# Fitting a nanobody to an Anopheles MD-2-related lipid-recognition protein

Proline-rich loops pose an awkward chemical problem: their nonpolar rings lie beside backbone groups that need hydrogen-bond partners once water is displaced. The site on this target, an MD-2-related lipid-recognition domain-containing protein from Anopheles, combined such loops with a few hydrophobic strand residues.

Target sequence: MFAWQYRILLLVTSIMVTVAIQANFERLEQPSGKEYVDYDLRVRKFNRTAVTLNGTISINQIMDNTMIFDSDVFLSRLGNQQFLHSPLHLPSTGLCELVNHVRKEYPLILEDIENFPQSGECPISVRTMYVKDKMFPTEILPTPISAGLWKMIFSSKLNEKVIFELIAIIRISDSF

Starting nanobody sequence: EVQLVESGGGLVQAGGSLRLSCVASGISIKGGILAWYRQPPGNERDWVATIWGGTTFYADSVKGRFTVSRDNAKNTLYLQMNSLEPEDTATYYCWDFAQSIWGQGTLVTVSS

The predicted pose of the binder on its target:
Amino acid sequence: MFAWQYRILLLVTSIMVTVAIQANFERLEQPSGKEYVDYDLRVRKFNRTAVTLNGTISINQIMDNTMIFDSDVFLSRLGNQQFLHSPLHLPSTGLCELVNHVRKEYPLILEDIENFPQSGECPISVRTMYVKDKMFPTEILPTPISAGLWKMIFSSKLNEKVIFELIAIIRISDSF
Amino acid sequence: EVQLVESGGGLVQAGGSLRLSCVASGISIKGGILAWYRQPPGNERDWVATIWGGTTFYADSVKGRFTVSRDNAKNTLYLQMNSLEPEDTATYYCWDFAQSIWGQGTLVTVSS
Repeated sequence: MFAWQYRILLLVTSIMVTVAIQANFERLEQPSGKEYVDYDLRVRKFNRTAVTLNGTISINQIMDNTMIFDSDVFLSRLGNQQFLHSPLHLPSTGLCELVNHVRKEYPLILEDIENFPQSGECPISVRTMYVKDKMFPTEILPTPISAGLWKMIFSSKLNEKVIFELIAIIRISDSF
Repeated sequence: EVQLVESGGGLVQAGGSLRLSCVASGISIKGGILAWYRQPPGNERDWVATIWGGTTFYADSVKGRFTVSRDNAKNTLYLQMNSLEPEDTATYYCWDFAQSIWGQGTLVTVSS
């Protein structure tokens, strides 16, 4: 009797450990482009295991599909500053199309962000978006995912010139 | 252990068709980001196609001829290659974003 119960318990704990992969914001940096979009965001410790993102995102100019969004992804499996470029290749996309995609496929990214542009809103109007106590939405990650530091460099270009960039570093770790 | 295993490569005449398979183990491909790359003899690895959730992207050189798809029940990524040309000759690799891993590749040779 008890051997069967222990097997069920071990299975449940294994599943819970696998699902309990933690993803936390490590750092956000904005190298350029505050005149277009100003990411005034802070990464703050919420408790022993959780980190939150807080602040504002100000769209300071009207945005449309002439502004082309690109991303690059890097991974440090050791969790240090030695990043390798991911071979991920995605076509670039206009900013209005990006909004439509995020709302359709990744709505959890938008939890705890107030005043994010609506689907079909193009051009995107000047506004301030508010981010309060936002945790990284770990549920959007494919599992299992490699532990380490994941660096994303998001950029937007107008007429082939970069108009703003954001660097986001996410720490993925096994919790417990 | 996470593994990707490609199959379905071989010799085919120009104008022919071939379907490549990439079977994943140790990871679910449902909703993930997966891609096909190819390495022509003596050249660098080139991007062919990406599937991200329900959306697909293609290199210009293969648009209209190649189709990437997935079968979640079989945990398998496919590349359907139609109207093959000798320039399509390469080793084809499956790649997974989440684990940042490659398969071992499958050789496609297109004869004129």

All structures and binding effects here came from computation rather than measurement. Numbering is sequential along each chain and follows no antibody scheme. Each trial made one substitution in the incumbent, the best design up to that point.

## Trial 1: T50→S

Predicted affinity decreased with T50→S in the binder's CDR2. T50 had hydrogen-bonded to the backbone of target H89, whereas the variant could not be placed reliably. Serine keeps the hydroxyl, so the missing methyl may have helped orient it. T50 stayed.

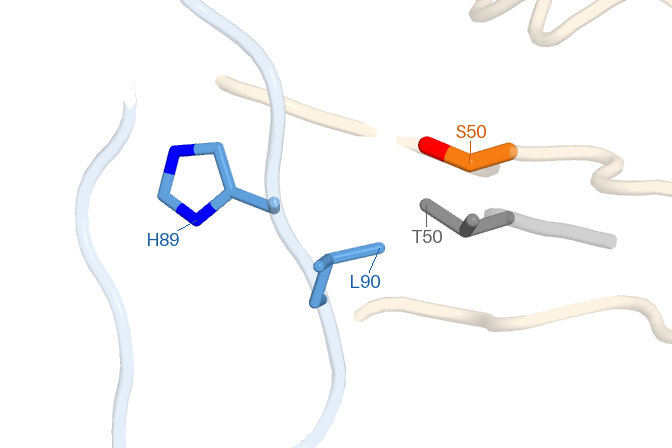
T50→S near target H89 and L90, with the old side chain gray, the new one orange and target residues blue. The close-ups each come from a single predicted structure, whose polar contacts are dashed; the text goes by what most predictions agree on, which may be fewer bonds.

## Trial 2: G26→S

G26→S in CDR1 was predicted to be neutral. Glycine only grazed target P144, and serine formed no consistent contact, suggesting that its hydroxyl had little to reach at this edge. The incumbent was unchanged.

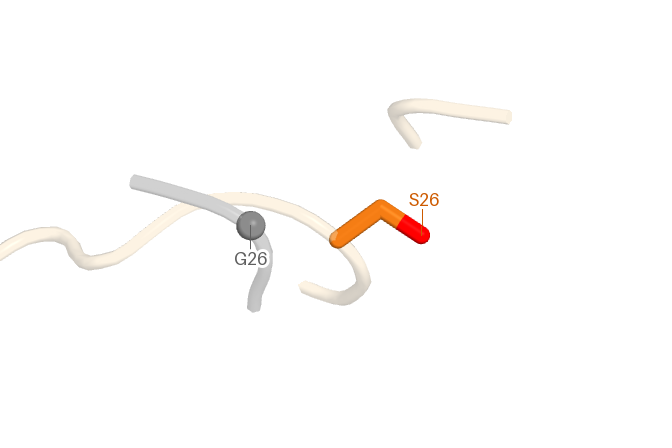
G26→S, with no target residue close enough to be drawn.

## Trial 3: A98→I

The modelled interface deteriorated with A98→I in CDR3. Alanine had nestled against target P142 and I145 while its backbone hydrogen-bonded to that of target S146. The variant's position was uncertain, but a bulky, branched side chain may have crowded this close approach. Alanine was retained.

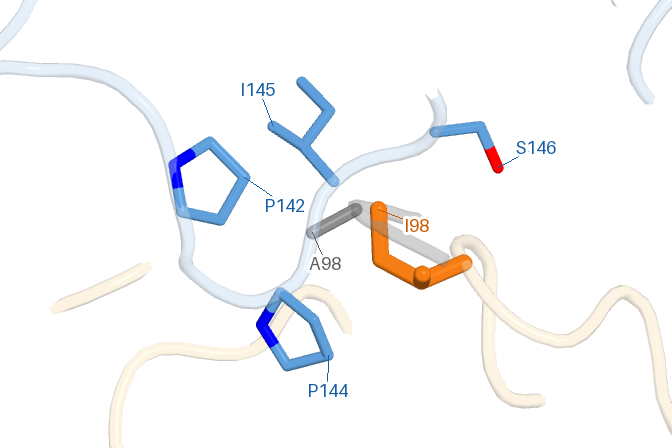
A98→I beside target P142, P144, I145 and S146.

## Trial 4: I27→V

I27→V in CDR1 left predicted affinity about the same. Both side chains rested against target P144, so the shorter one apparently sufficed to reach the proline ring. The incumbent kept I27.

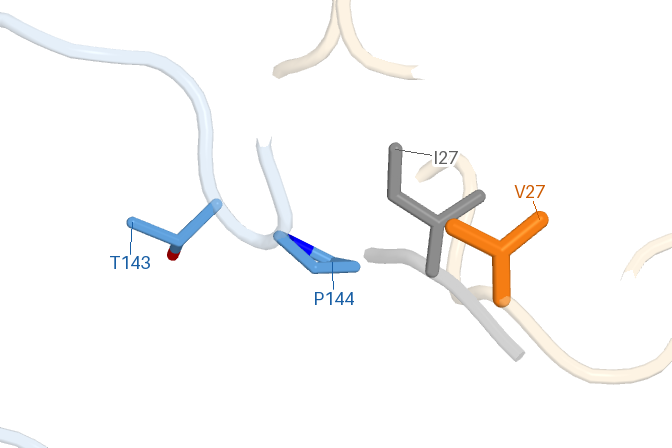
I27→V near target T143 and P144.

## Trial 5: Q99→Y

Q99→Y in CDR3 was predicted to be neutral and was not adopted. Tyrosine preserved the backbone hydrogen bond to target R77 and the contact with P144, but lost glutamine's hydrogen bonds to target S146 and P144 and its contact with I145. Binder S100 also lost its bond to R77. Either these interactions contributed little, or an aromatic ring against proline compensated.

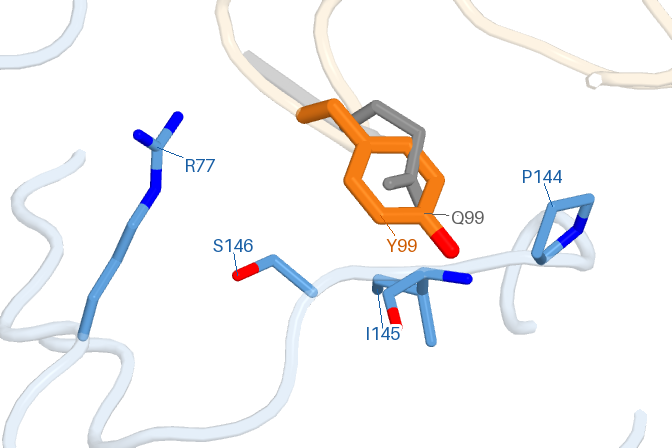
Q99→Y among target R77, P144, I145 and S146.

## Trial 6: A98→M

With A98→M, predicted affinity decreased. Alanine's fit against target P142 and I145 gave way to an arrangement too uncertain to interpret. Methionine is flexible and unbranched, so its sharing isoleucine's fate suggested a problem of size. The incumbent stood.

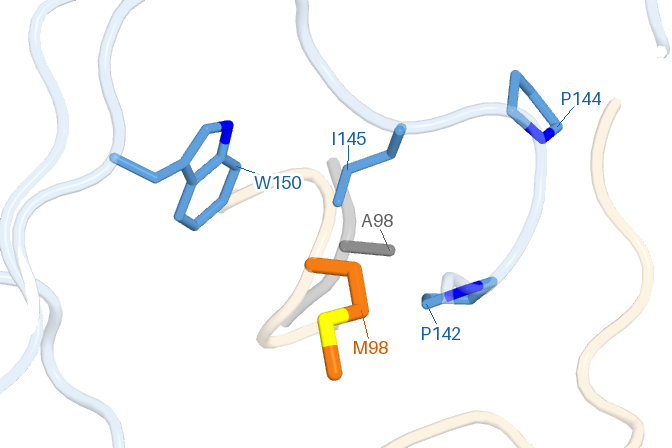
A98→M overlaid on the earlier design's pose, with target P142, P144, I145 and W150.

## Trial 7: F97→Y

F97→Y in CDR3 was predicted to be strongly deleterious and was discarded. Phenylalanine had occupied a hydrophobic patch formed by target V73, L88 and W150. No dependable model of the variant emerged, but the added hydroxyl may have lacked room or a hydrogen-bond partner there.

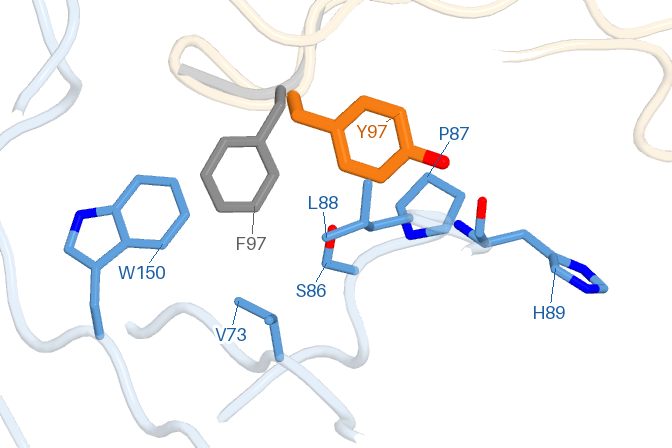
F97→Y overlaid on the earlier design's pose, near target V73, L88 and W150.

## Trial 8: A98→G

The modelled interface improved with A98→G, and this variant became the incumbent. Glycine gave up alanine's contacts with target P142 and I145 but kept the backbone bond to target S146. Neighbouring binder F97 now also reached P142. Removing the methyl may have let the loop settle closer, or allowed backbone angles that other residues resist.

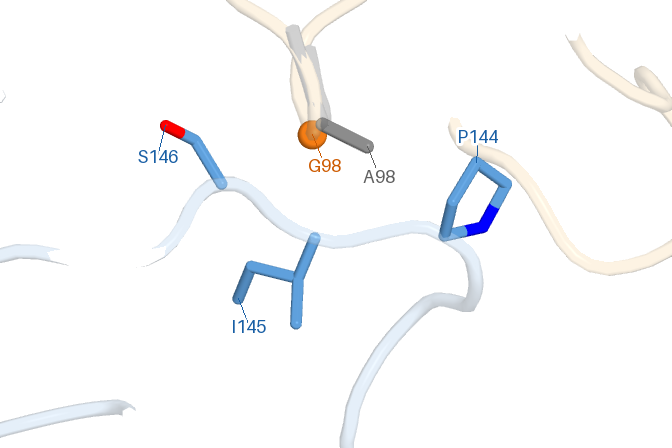
A98→G near target P144, I145 and S146, with the old binder laid onto the variant's pose.

## Trial 9: F97→Y

Repeated alongside G98, F97→Y decreased predicted affinity sharply. Phenylalanine had touched target V73, L88, P142 and W150, while the tyrosine variant again lacked a trustworthy placement. Any freedom gained next door apparently did not accommodate the hydroxyl, and F97 stayed.

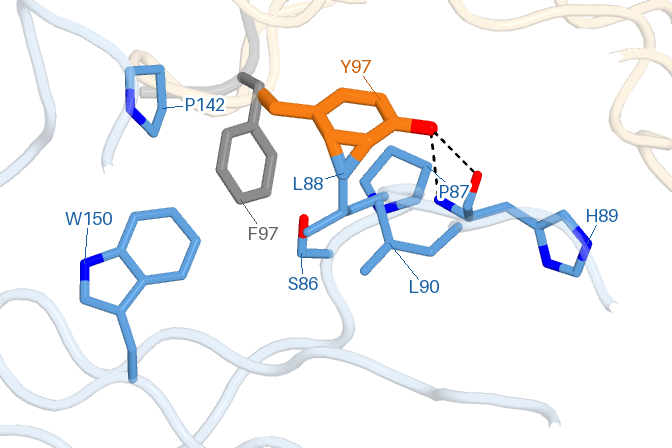
F97→Y near target L88, P142 and W150.

## Trial 10: I33→V

The modelled interface held steady with I33→V in CDR1. Valine, like isoleucine, lay against target P142, suggesting that the extra carbon added little to this nonpolar contact. The substitution was not carried forward.

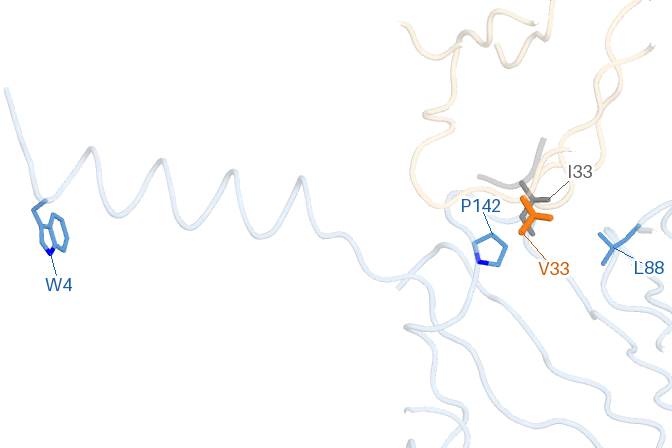
I33→V with target W4, L88 and P142.

## Trial 11: F97→M

F97→M was predicted to be deleterious. Methionine still met target L88 and W150 but lost V73 and P142, and a new backbone hydrogen bond from binder G98 to target S146 did not rescue it. A flexible chain probably covered the patch less fully than a broad ring. Phenylalanine remained.

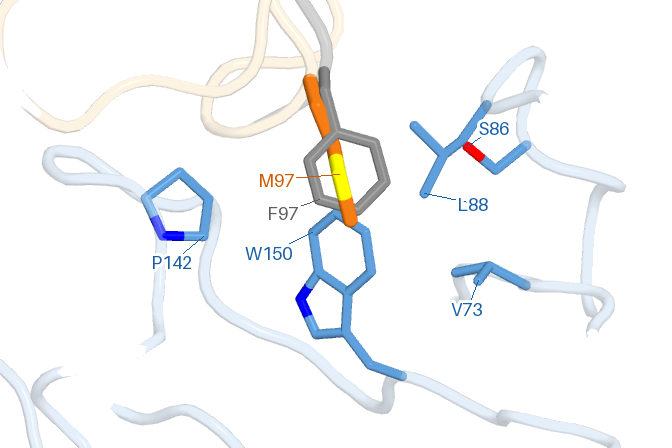
F97→M among target V73, L88, P142 and W150.

## Trial 12: W95→I

With W95→I in CDR3, the modelled interface deteriorated severely, so W95 was kept. Tryptophan had covered target P87 and L88. The variant had no reliable bound arrangement, though isoleucine was plausibly too small to replace the flat indole surface.

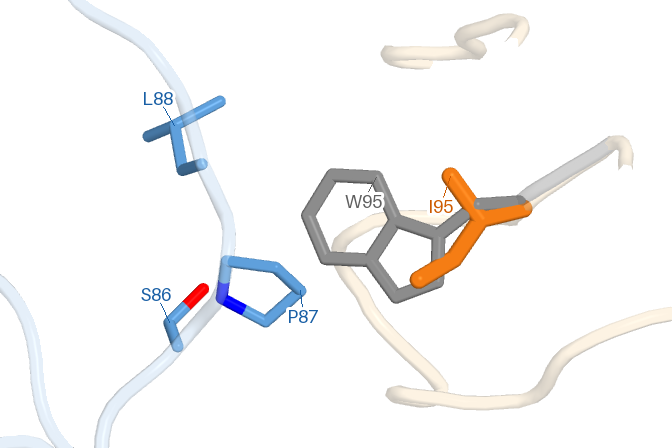
W95→I overlaid on the earlier design's pose, with target S86, P87 and L88.

## Trial 13: G98→V

G98→V brought a large decrease in predicted affinity and was rejected. Glycine had paired backbone to backbone with target S146, whereas valine's contacts could not be established. The result fitted the idea that this position had little room for a side chain.

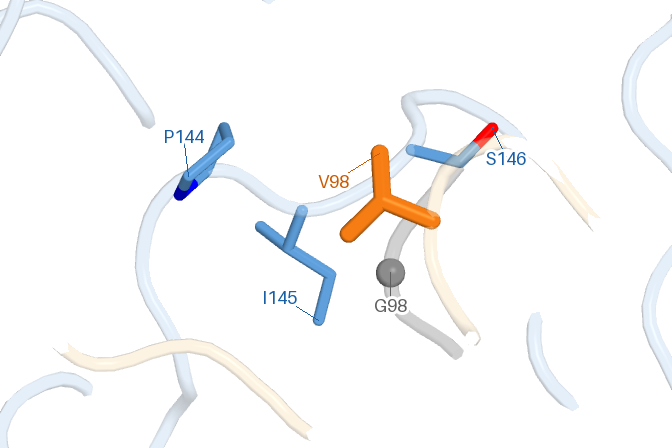
G98→V beside target P144, I145 and S146.

## Trial 14: W52→H

W52→H in CDR2 was predicted to be neutral, leaving W52 in place. Neither ring made a persistent target contact in this comparison, although W52 had met target L90 and Y106 in the starting model. That interaction therefore seemed variable.

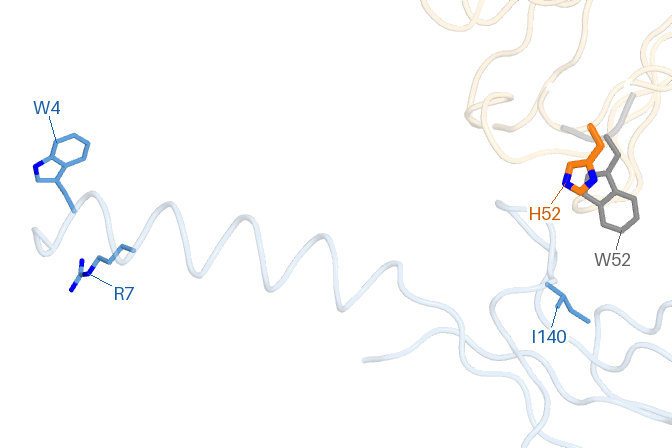
W52→H with target W4, R7 and I140.

## Trial 15: G31→L

Predicted affinity hardly moved with G31→L in CDR1. Both residues merely brushed target P142 and T143, so the added hydrophobic bulk apparently found no surface to bury itself against. The incumbent kept G31.

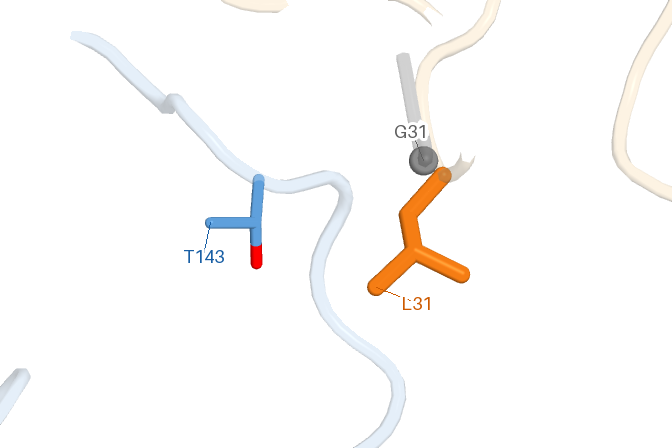
G31→L near target T143.

## Trial 16: G98→S

G98→S was predicted to be deleterious, and glycine stayed. Serine kept the backbone pairing with target S146, added hydrogen bonds to S146 and the P144 backbone, and touched I145. Binder T55 also gained a bond to target E105. These gains did not explain the outcome, though crowding or backbone strain may have outweighed them.

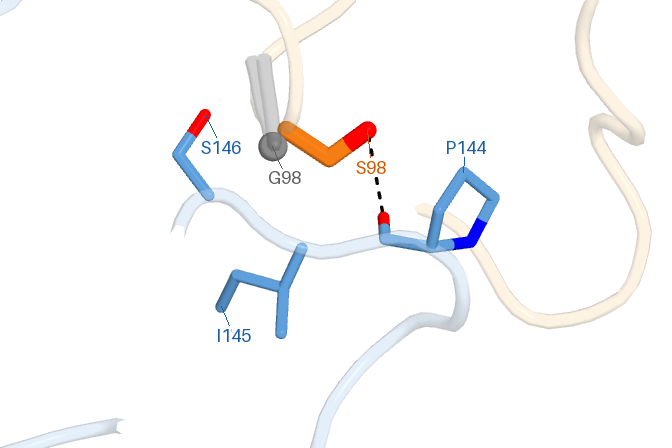
G98→S beside target P144, I145 and S146.

## Trial 17: Q99→L

Predicted affinity increased greatly with Q99→L, which joined G98 in the new incumbent. Glutamine had by now retained only its backbone bond to target R77 and its contact with P144. Leucine preserved both and also reached target I145. Its branched hydrocarbon tip probably suited this nonpolar pair better than an amide, which is costly to remove from water.

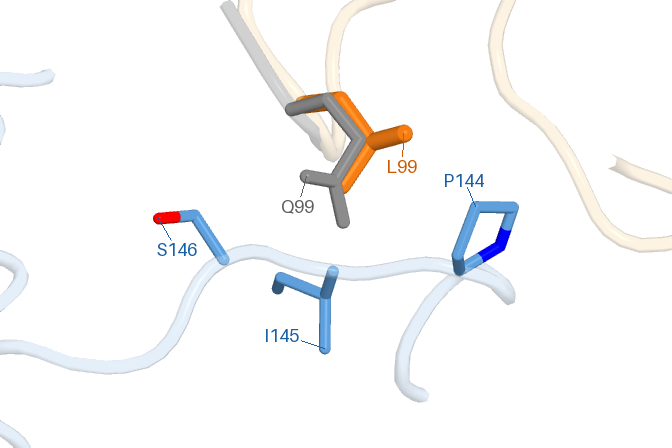
Q99→L beside target P144, I145 and S146.

## Trial 18: L99→T

The modelled interface deteriorated with L99→T, so leucine was retained. Threonine still touched target P144 but lost I145 and the bond to R77. Binder G31 and G32 lost their backbone bonds with target T143, although binder T55 gained contact with target H101 and G98 gained a bond to target S146. The shorter, more polar side chain may have let neighbouring loops shift.

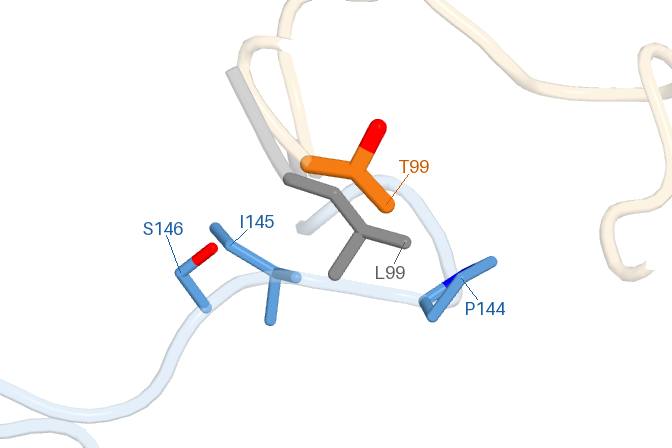
L99→T beside target P144, I145 and S146.

## The design carrying A98→G and Q99→L

The best design overall combined these adjacent CDR3 substitutions. Its predicted affinity was far higher than the starting nanobody's, although its interface was modelled with only moderate confidence.

Final sequence: EVQLVESGGGLVQAGGSLRLSCVASGISIKGGILAWYRQPPGNERDWVATIWGGTTFYADSVKGRFTVSRDNAKNTLYLQMNSLEPEDTATYYCWDFGLSIWGQGTLVTVSS

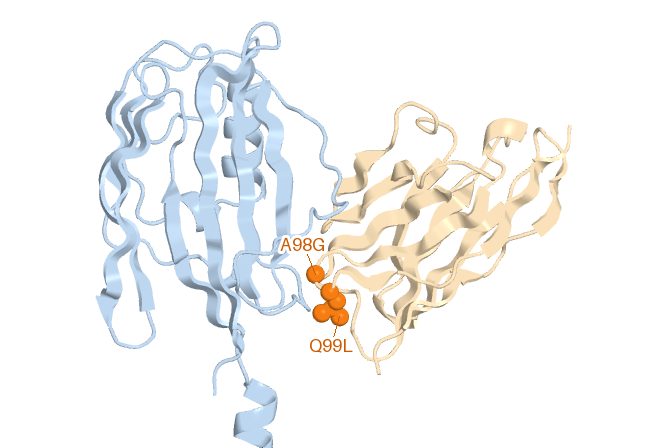
The whole final complex, with the target pale blue, the binder pale orange and side chains that differ from the start as orange spheres.

## What this target wants from a binder

The predictions favored an interface carried by CDR3: a broad aromatic W95 against target P87 and L88, and a nonpolar F97 ring against target V73, L88, P142 and W150. At binder position 98 they favored glycine, its backbone paired with target S146. At 99 they favored leucine, spanning target P144 and I145, where tyrosine and threonine reached only the proline of that pair.

Around this core, binder framework residues Y37 and W102 met target P87, and W47 met target H89, though none was varied. The backbones of binder G31 and G32 bonded to target T143. Threonine was preferred to serine at binder position 50, despite making no steady contact in the final model, while the substitutions tried at 26, 27, 31, 33 and 52 mattered little.

The predictions argued against swapping W95 for a small aliphatic residue, adding a hydroxyl to F97 or removing its ring, and making 99 short and polar. They also disfavored every side chain tried at 98, even one that added hydrogen bonds.